Designing a minibinder against a bacterial 4Fe-4S domain-containing protein

Target sequence, possibly one domain of the protein: MLVDRVHLNLVNIEWMPTSTKFNAIIDLQPDIGDLLPYLATEIRGCTYFHGTNELNYMERGHIIAIRPKQITVTALQDEAEARQVCEELKRMINGVHDRRDSITPTWRKQARVGPLTVYRELPQTNCGECGEPTCMAFAARVVSREMPASHCGPLLLQEYESNRERLWVILEQAEYDVE

Starting binder: NIPPENAKVWMNVEYLPGGIVIVRIGHEGRIEEQIIDFGKLSLADPEYRERVEDTLDQIIIEVVRNTEDMEIIKELEGLPDYRFDPIDAEKAAQ

The predicted pose of the binder on its target:
Amino acid sequence: MLVDRVHLNLVNIEWMPTSTKFNAIIDLQPDIGDLLPYLATEIRGCTYFHGTNELNYMERGHIIAIRPKQITVTALQDEAEARQVCEELKRMINGVHDRRDSITPTWRKQARVGPLTVYRELPQTNCGECGEPTCMAFAARVVSREMPASHCGPLLLQEYESNRERLWVILEQAEYDVE
Amino acid sequence: NIPPENAKVWMNVEYLPGGIVIVRIGHEGRIEEQIIDFGKLSLADPEYRERVEDTLDQIIIEVVRNTEDMEIIKELEGLPDYRFDPIDAEKAAQ
Repeated sequence: MLVDRVHLNLVNIEWMPTSTKFNAIIDLQPDIGDLLPYLATEIRGCTYFHGTNELNYMERGHIIAIRPKQITVTALQDEAEARQVCEELKRMINGVHDRRDSITPTWRKQARVGPLTVYRELPQTNCGECGEPTCMAFAARVVSREMPASHCGPLLLQEYESNRERLWVILEQAEYDVE
Repeated sequence: NIPPENAKVWMNVEYLPGGIVIVRIGHEGRIEEQIIDFGKLSLADPEYRERVEDTLDQIIIEVVRNTEDMEIIKELEGLPDYRFDPIDAEKAAQ
């Protein structure tokens, strides 16, 4: 087991004092830097460049940064969620470590999609059919992997076929599920 | 580049010698700074630009997900493709 004990520290988001969410800082005992290329293969939609000592991805509304001796996770509701995400990360890292001989390492991966990139292809009507108050809020949920882009009903209409075709290509190349 | 004085949200990228980049976001009078140390990575390398853009994207997501102020949302919607200026990166590499 490569990662066994960790130190979990929850911090408030001080520059957004109205936020009710927390960020987690997870200090690792071992240096897992040599595992990052293998994690890059296994983690869908991550950004990793060998030599930068950081792998980034988004999962269920969290932004996760994996560094050689530290992981940061954003947008946690409470300590119980932070502990659950931390245990999921430990299992994933240890699982990749155990299987690393069967994994081809990835030395460069850029699967980045920005919220403005998504927003520009949306209808921008703020109609609310997706459950979000604005198309920008919807774009943020899509990028953070909380919601597929197909939840924008108007985007599926023929009026937006060109927008949808461009957006689907972008999202699929970044390993998003569009449906 | 510094947004209008009355902006509720703004972003700025500053390139320093030695491969240091400071990404700033101003949000309702509070400022967050994130420092990116590129070390030996060349500023002409596309990885440099993409990492700065990733940081800016993460900041936008955090603001959008944590604000109830619709004027802030509208300001973000109006941002140009502003997150990275190749001319500024070339100046920092000199």

All structures and binding outcomes here are computed, and none has been checked by experiment.

1. Tell me if E32R/E50R/R65E compromises predicted binding. No, it stays about intact, and the starting design remains the parent, the best design so far. On the binder's first helix, E65 forms salt bridges with target K21 and R141, whose charges oppose the glutamate but match the old arginine. In exchange, the bridge to target E146 becomes a like-charge encounter, and binder E47 and R51 lose their bridges. R32 and R50 keep the old packing. Gains and losses may simply cancel.

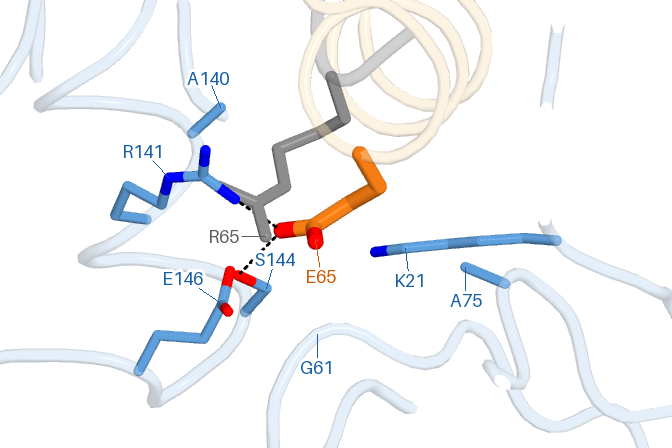
R65E near target K21, R141 and E146, with the old side chain gray, the new one orange and target residues blue. Throughout, dashed lines are the polar contacts of just the one model drawn; only those that persist from model to model count as bonds in the text.

2. True or false: the E47R/I61L/L76Y mutant is predicted to bind less tightly than the parent. True. Binder E47, in the first helix, packs on target F49 and pairs with R108, whereas arginine does neither. L61 keeps the isoleucine's hydrophobic partners and adds target I63 and A140, while position 76 stays peripheral. The charge reversal at 47 is the likeliest cost, though it is not tested alone.

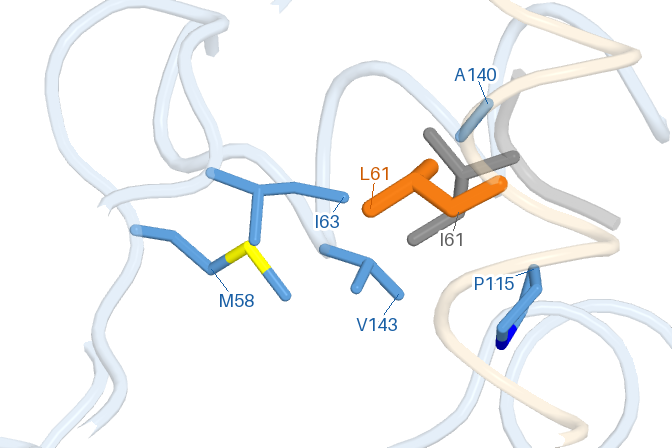
I61L among target M58, I63, P115, A140 and V143.

3. Does I25V/E62I render the binder less effective in the prediction? Yes, less effective. Binder I25, on the second strand, and E62, on the first helix, both lie against target W15, and neither replacement does. Valine is shorter, and I62 only grazes target I63. Uncovering the tryptophan from both sides at once may be the problem.

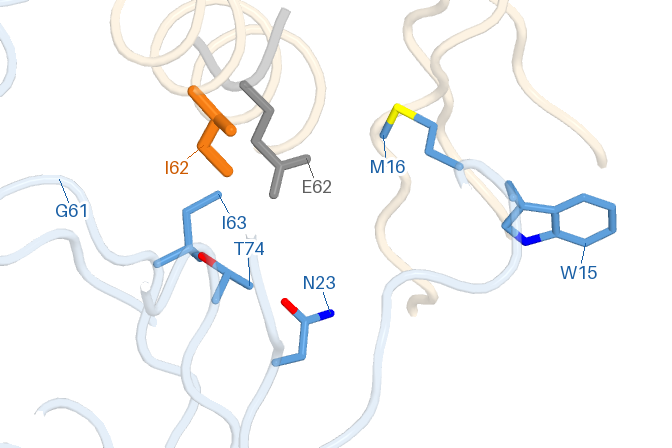
E62I with target W15, N23, I63 and T74.

4. After E32R/E62L/R65E, does predicted binding go down? Yes, it goes down. Binder L62 trades target W15 for I63 and T74, while R32 stays on W15. E65 hydrogen-bonds to target S144 but sits near the like-charged E146, this time without salt bridges. Mutant 1 carries the same edits at 32 and 65 and holds level, so suspicion falls on E62L, although that mutant also has E50R.

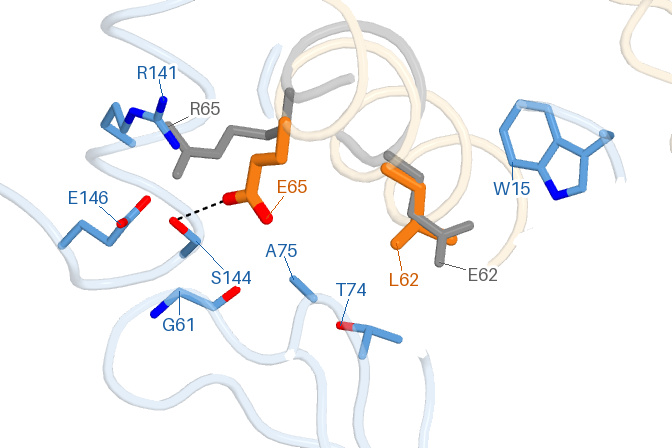
R65E and E62L with target W15, T74, R141, S144 and E146.

5. Tell me whether E47D/D57Y leaves predicted binding better or worse than the parent's. Far worse, with no reliable bound arrangement. In the parent, binder D57 forms a salt bridge with target R112 and sits against G114 and P115. Tyrosine removes the charge and adds a ring that may not fit there. Aspartate at binder 47 keeps the charge but shortens the reach toward target R108, so either edit could contribute.

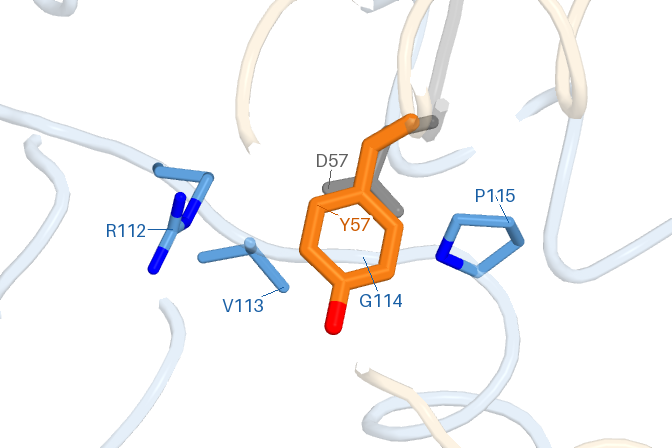
D57Y beside target R112, G114 and P115.

6. Tell me if E32M/R65Q/E75Q compromises predicted binding. It doesn't; it strengthens it, and this mutant becomes the parent. Binder Q65 gives up the bridge to target E146 but avoids the positive charges of K21 and R141, forming hydrogen bonds with K21 and the backbone of G61. A neutral amide plausibly suits this patch of mixed charge. M32, on the third strand, offers target W15 a nonpolar neighbor, and position 75 stays out of contact.

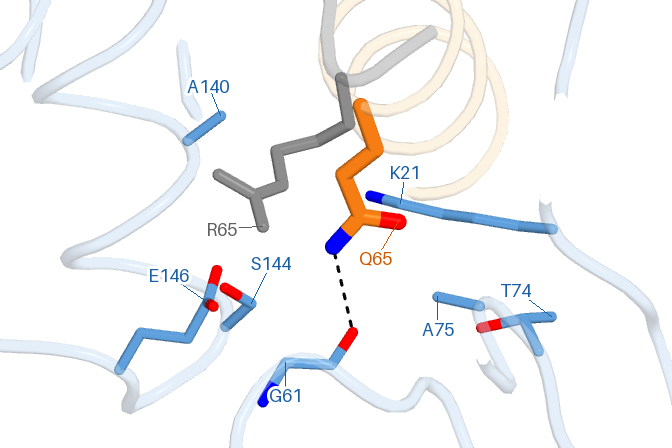
R65Q near target K21, G61, S144 and E146.

7. True or false: the D37K/R51F/E62R mutant is predicted to bind less tightly than the parent. False; binding is roughly equal, and the parent stays. On the first helix, F51 replaces a salt bridge to target E54 with packing against F49, T52 and E54. Binder R62 leaves target W15 for I63, and K37 remains marginal. Losing the tryptophan contact at 62 therefore seems tolerable here, perhaps offset by the new aromatic packing.

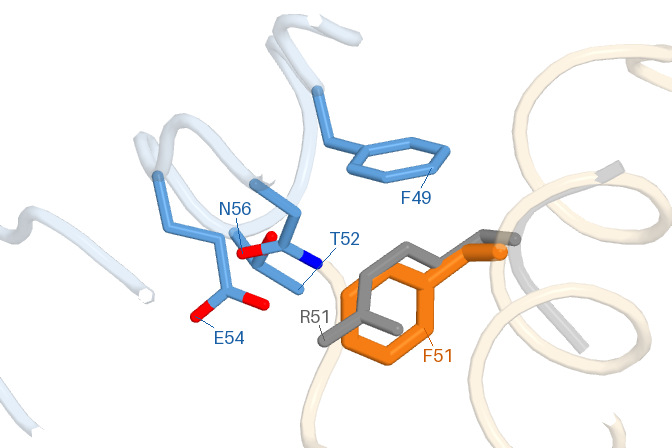
R51F with target F49, T52, E54 and N56.

8. Does I25L/D37N render the binder less effective in the prediction? No, more effective, and both edits pass into the new parent. The edited residues explain little: L25 loses steady contact with target W15, and N37, on the third strand, only brushes target T52, as the aspartate does. The gain may be indirect, since binder E47 adds hydrogen bonds to target G51 and T52. V25 in mutant 3 also lets go of W15, so that loss alone does not decide an outcome.

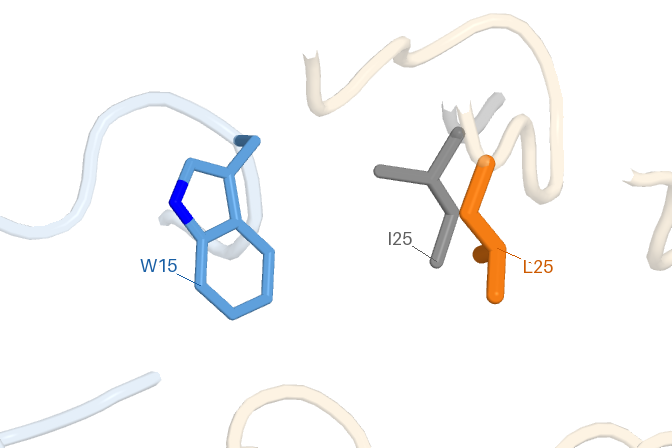
I25L beside target W15.

9. After Q58R/I59L, does predicted binding go down? No, it stays level, and the parent is kept. Binder R58, in the first helix, still packs on target I63 and gains a salt bridge to E54, but it also approaches the positive R67. Position 59 makes no lasting contact either way. Repulsion, along with the lost links from binder E50 to target R108 and binder E62 to target N23, may offset the new bridge.

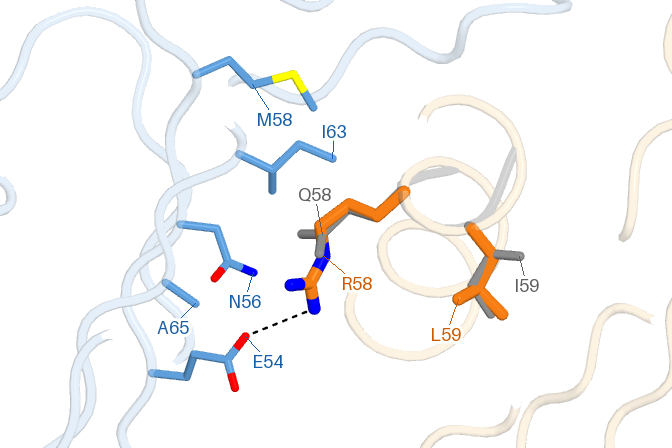
Q58R and I59L near target E54, N56, M58 and I63.

10. Tell me whether M32E/N37D/Q65K leaves predicted binding better or worse than the parent's. Worse. Positions 32 and 37 return to their starting acids, with E32 adding a hydrogen bond to target W15. Binder K65 pairs with target E146 but lies close to R141 and loses the hydrogen bond to K21. This resembles the starting arginine's situation and fits a preference for a neutral residue, although the reversions could be responsible too.

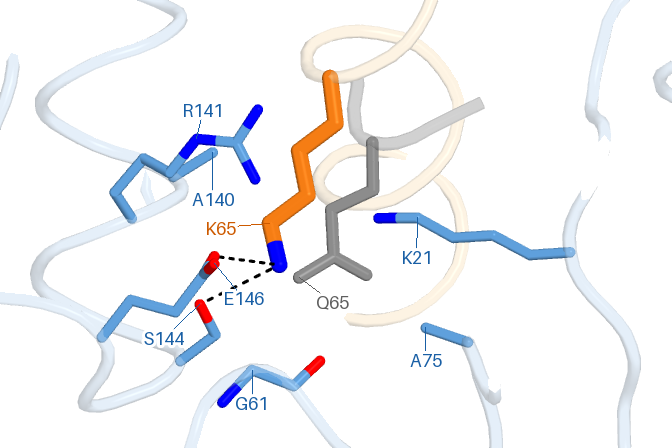
Q65K among target K21, G61, R141, S144 and E146.

11. Tell me if F38W/E47Y/D54I compromises predicted binding. Yes, it does. The parent's E47 hydrogen-bonds along the target's H50, G51 and T52 loop, whereas tyrosine keeps F49 but turns toward K109 and Q110. Binder I54, on the same helix, keeps packing but cannot hydrogen-bond to target N56, and W38, in a binder loop, loses the phenylalanine's contact with target T52. These hydrophobic replacements apparently do not repay the contacts they remove.

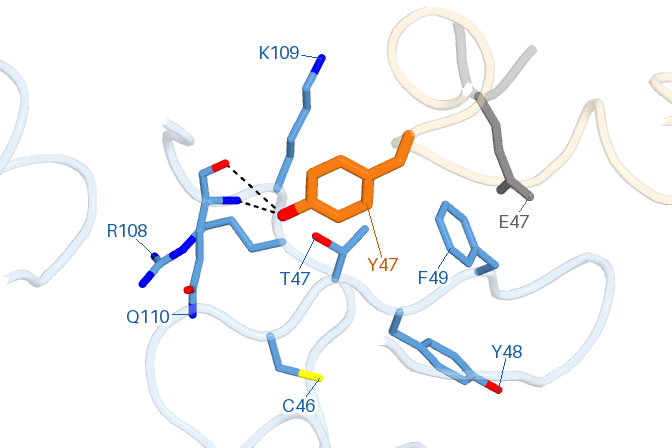
E47Y near target T47, F49, K109 and Q110.

12. True or false: the D57Y/I61L/E77Y mutant is predicted to bind less tightly than the parent. True, and by a wide margin, with no dependable placement on the target. Binder 57 again loses the charge that pairs with target R112, and tyrosine replaces the second helix's E77, which rests on target Y119 and M136. Mutant 2 still docks with I61L, while mutant 5 shares both D57Y and this collapse, making D57Y the leading suspect.

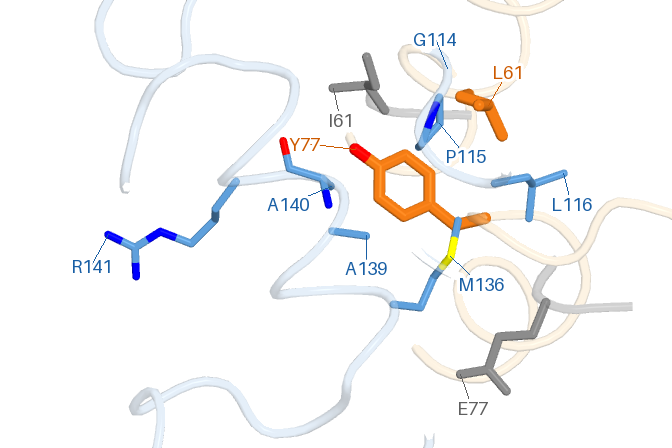
E77Y and I61L, laid onto the parent's pose, with target P115, L116, M136 and A140.

13. Does I31K/E47K/E77P render the binder less effective in the prediction? Yes, much less, and the binder shifts on the target. K47 loses the glutamate's whole hold on target F49 through T52, as might be expected when a hydrogen-bond acceptor becomes a donor. Binder P77 leaves target Y119 and M136, and proline may distort the second helix. K31, on the third strand, gives up only a faint touch on target W15.

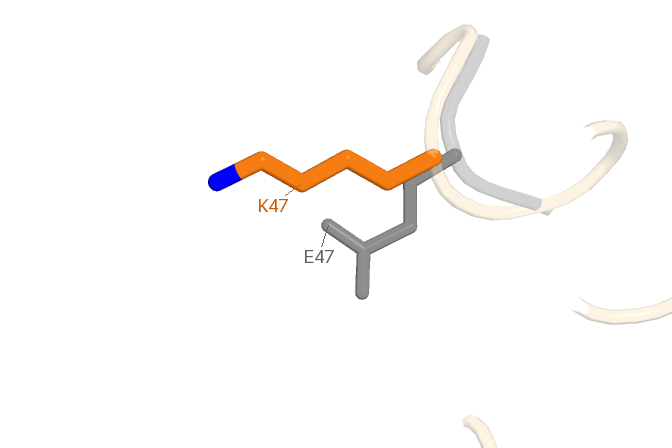
E47K, with the old binder laid onto the mutant's pose and no target residue near enough to draw.

14. After F38H/I61R, does predicted binding go down? Yes, steeply, and no credible complex emerges. Binder I61 nestles among target M58, I63, P115 and V143, so arginine would bring a long, charged side chain into a hydrophobic pocket. That is the probable cause, though histidine also replaces the binder phenylalanine that rests on target T52.

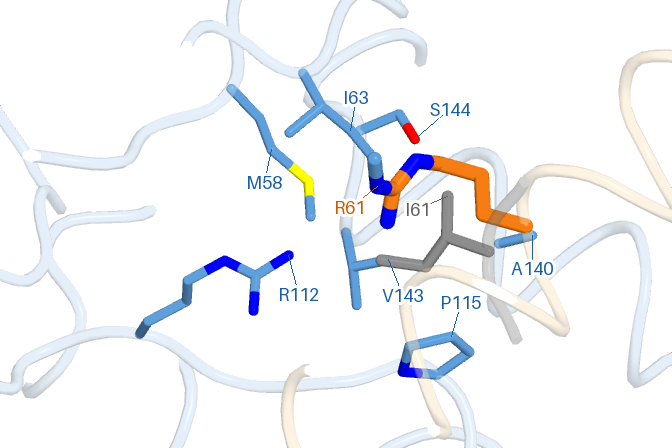
I61R among target M58, I63, P115 and V143.

15. Tell me whether R30E/L41H/E77K leaves predicted binding better or worse than the parent's. Far worse. On the third strand, R30 lies across target W15 and P17, and the shorter glutamate contacts neither. Binder K77 still touches target Y119 but loses the hydrogen bond to it and the packing on M136. H41 loses a light loop contact, and binder E47 lets go of target T52. The damage seems spread across the interface.

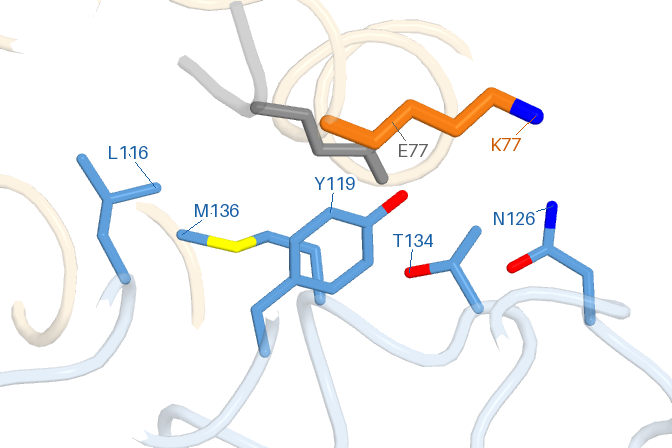
E77K near target L116, Y119 and M136.

16. Tell me if I31T/Q58K/P80K compromises predicted binding. It doesn't; it improves it, and these edits are kept. Binder K58 stays on target I63, adds packing on M58 and hydrogen-bonds to N56, without the approach to R67 that arginine makes in mutant 9. T31 makes no steady contact, and K80, replacing a proline in the second helix, only skims target L116. Binder L25 now packs on target W15, while binder E77 loses its hydrogen bond to Y119. Lysine 58 offers the most direct explanation, but its share is not isolated.

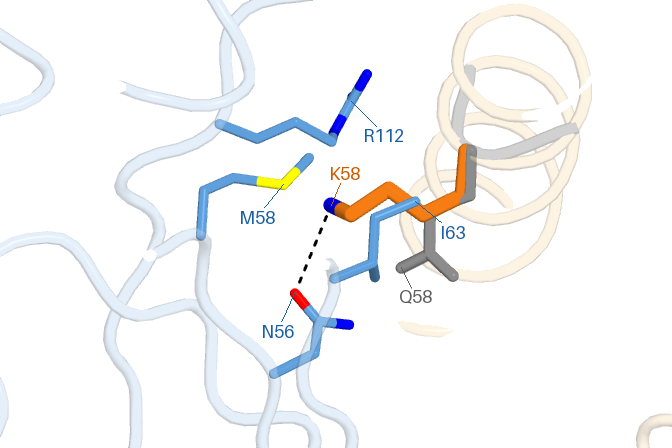
Q58K with target N56, M58 and I63.

The best design is mutant 16, which carries I25L/I31T/E32M/D37N/Q58K/R65Q/E75Q/P80K. It is predicted to bind far better than the starting design, with a confidently modelled interface.

Final binder: NIPPENAKVWMNVEYLPGGIVIVRLGHEGRTMEQIINFGKLSLADPEYRERVEDTLDKIIIEVVQNTEDMEIIKQLEGLKDYRFDPIDAEKAAQ

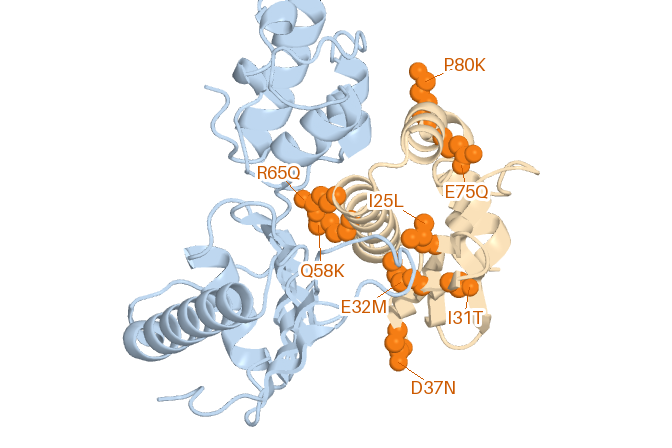
The whole final complex, with the target pale blue, the binder pale orange and the side chains that differ from the start as orange spheres.

The predictions favor a first helix with a hydrophobic middle: binder I60, I61 and V64 cover target I63, P115, L116, M136, A137, A140 and V143. The same helix supplies acids, with binder E47 at the target's H50 to T52 loop, E50 at R108, and E53, D54 and D57 around R112. It also does well with lysine at 58, which spans target N56, M58 and I63, and neutral glutamine at 65, where the target mixes charges. Around target W15, the favored design packs binder L25, R30, M32, E62 and V63. On the second helix, binder M70, I73 and E77 cover target T134, M136 and Y119, and the packing of E77 appears to matter more than its hydrogen bond.

Because every mutant combines edits, the warnings are inferences. The predictions most strongly disfavor mutants with tyrosine at binder 57, arginine at 61, or tyrosine, proline or lysine at 77. They also argue against replacing E47, placing isoleucine or leucine at 62, or adding a salt bridge that brings a like charge along with it.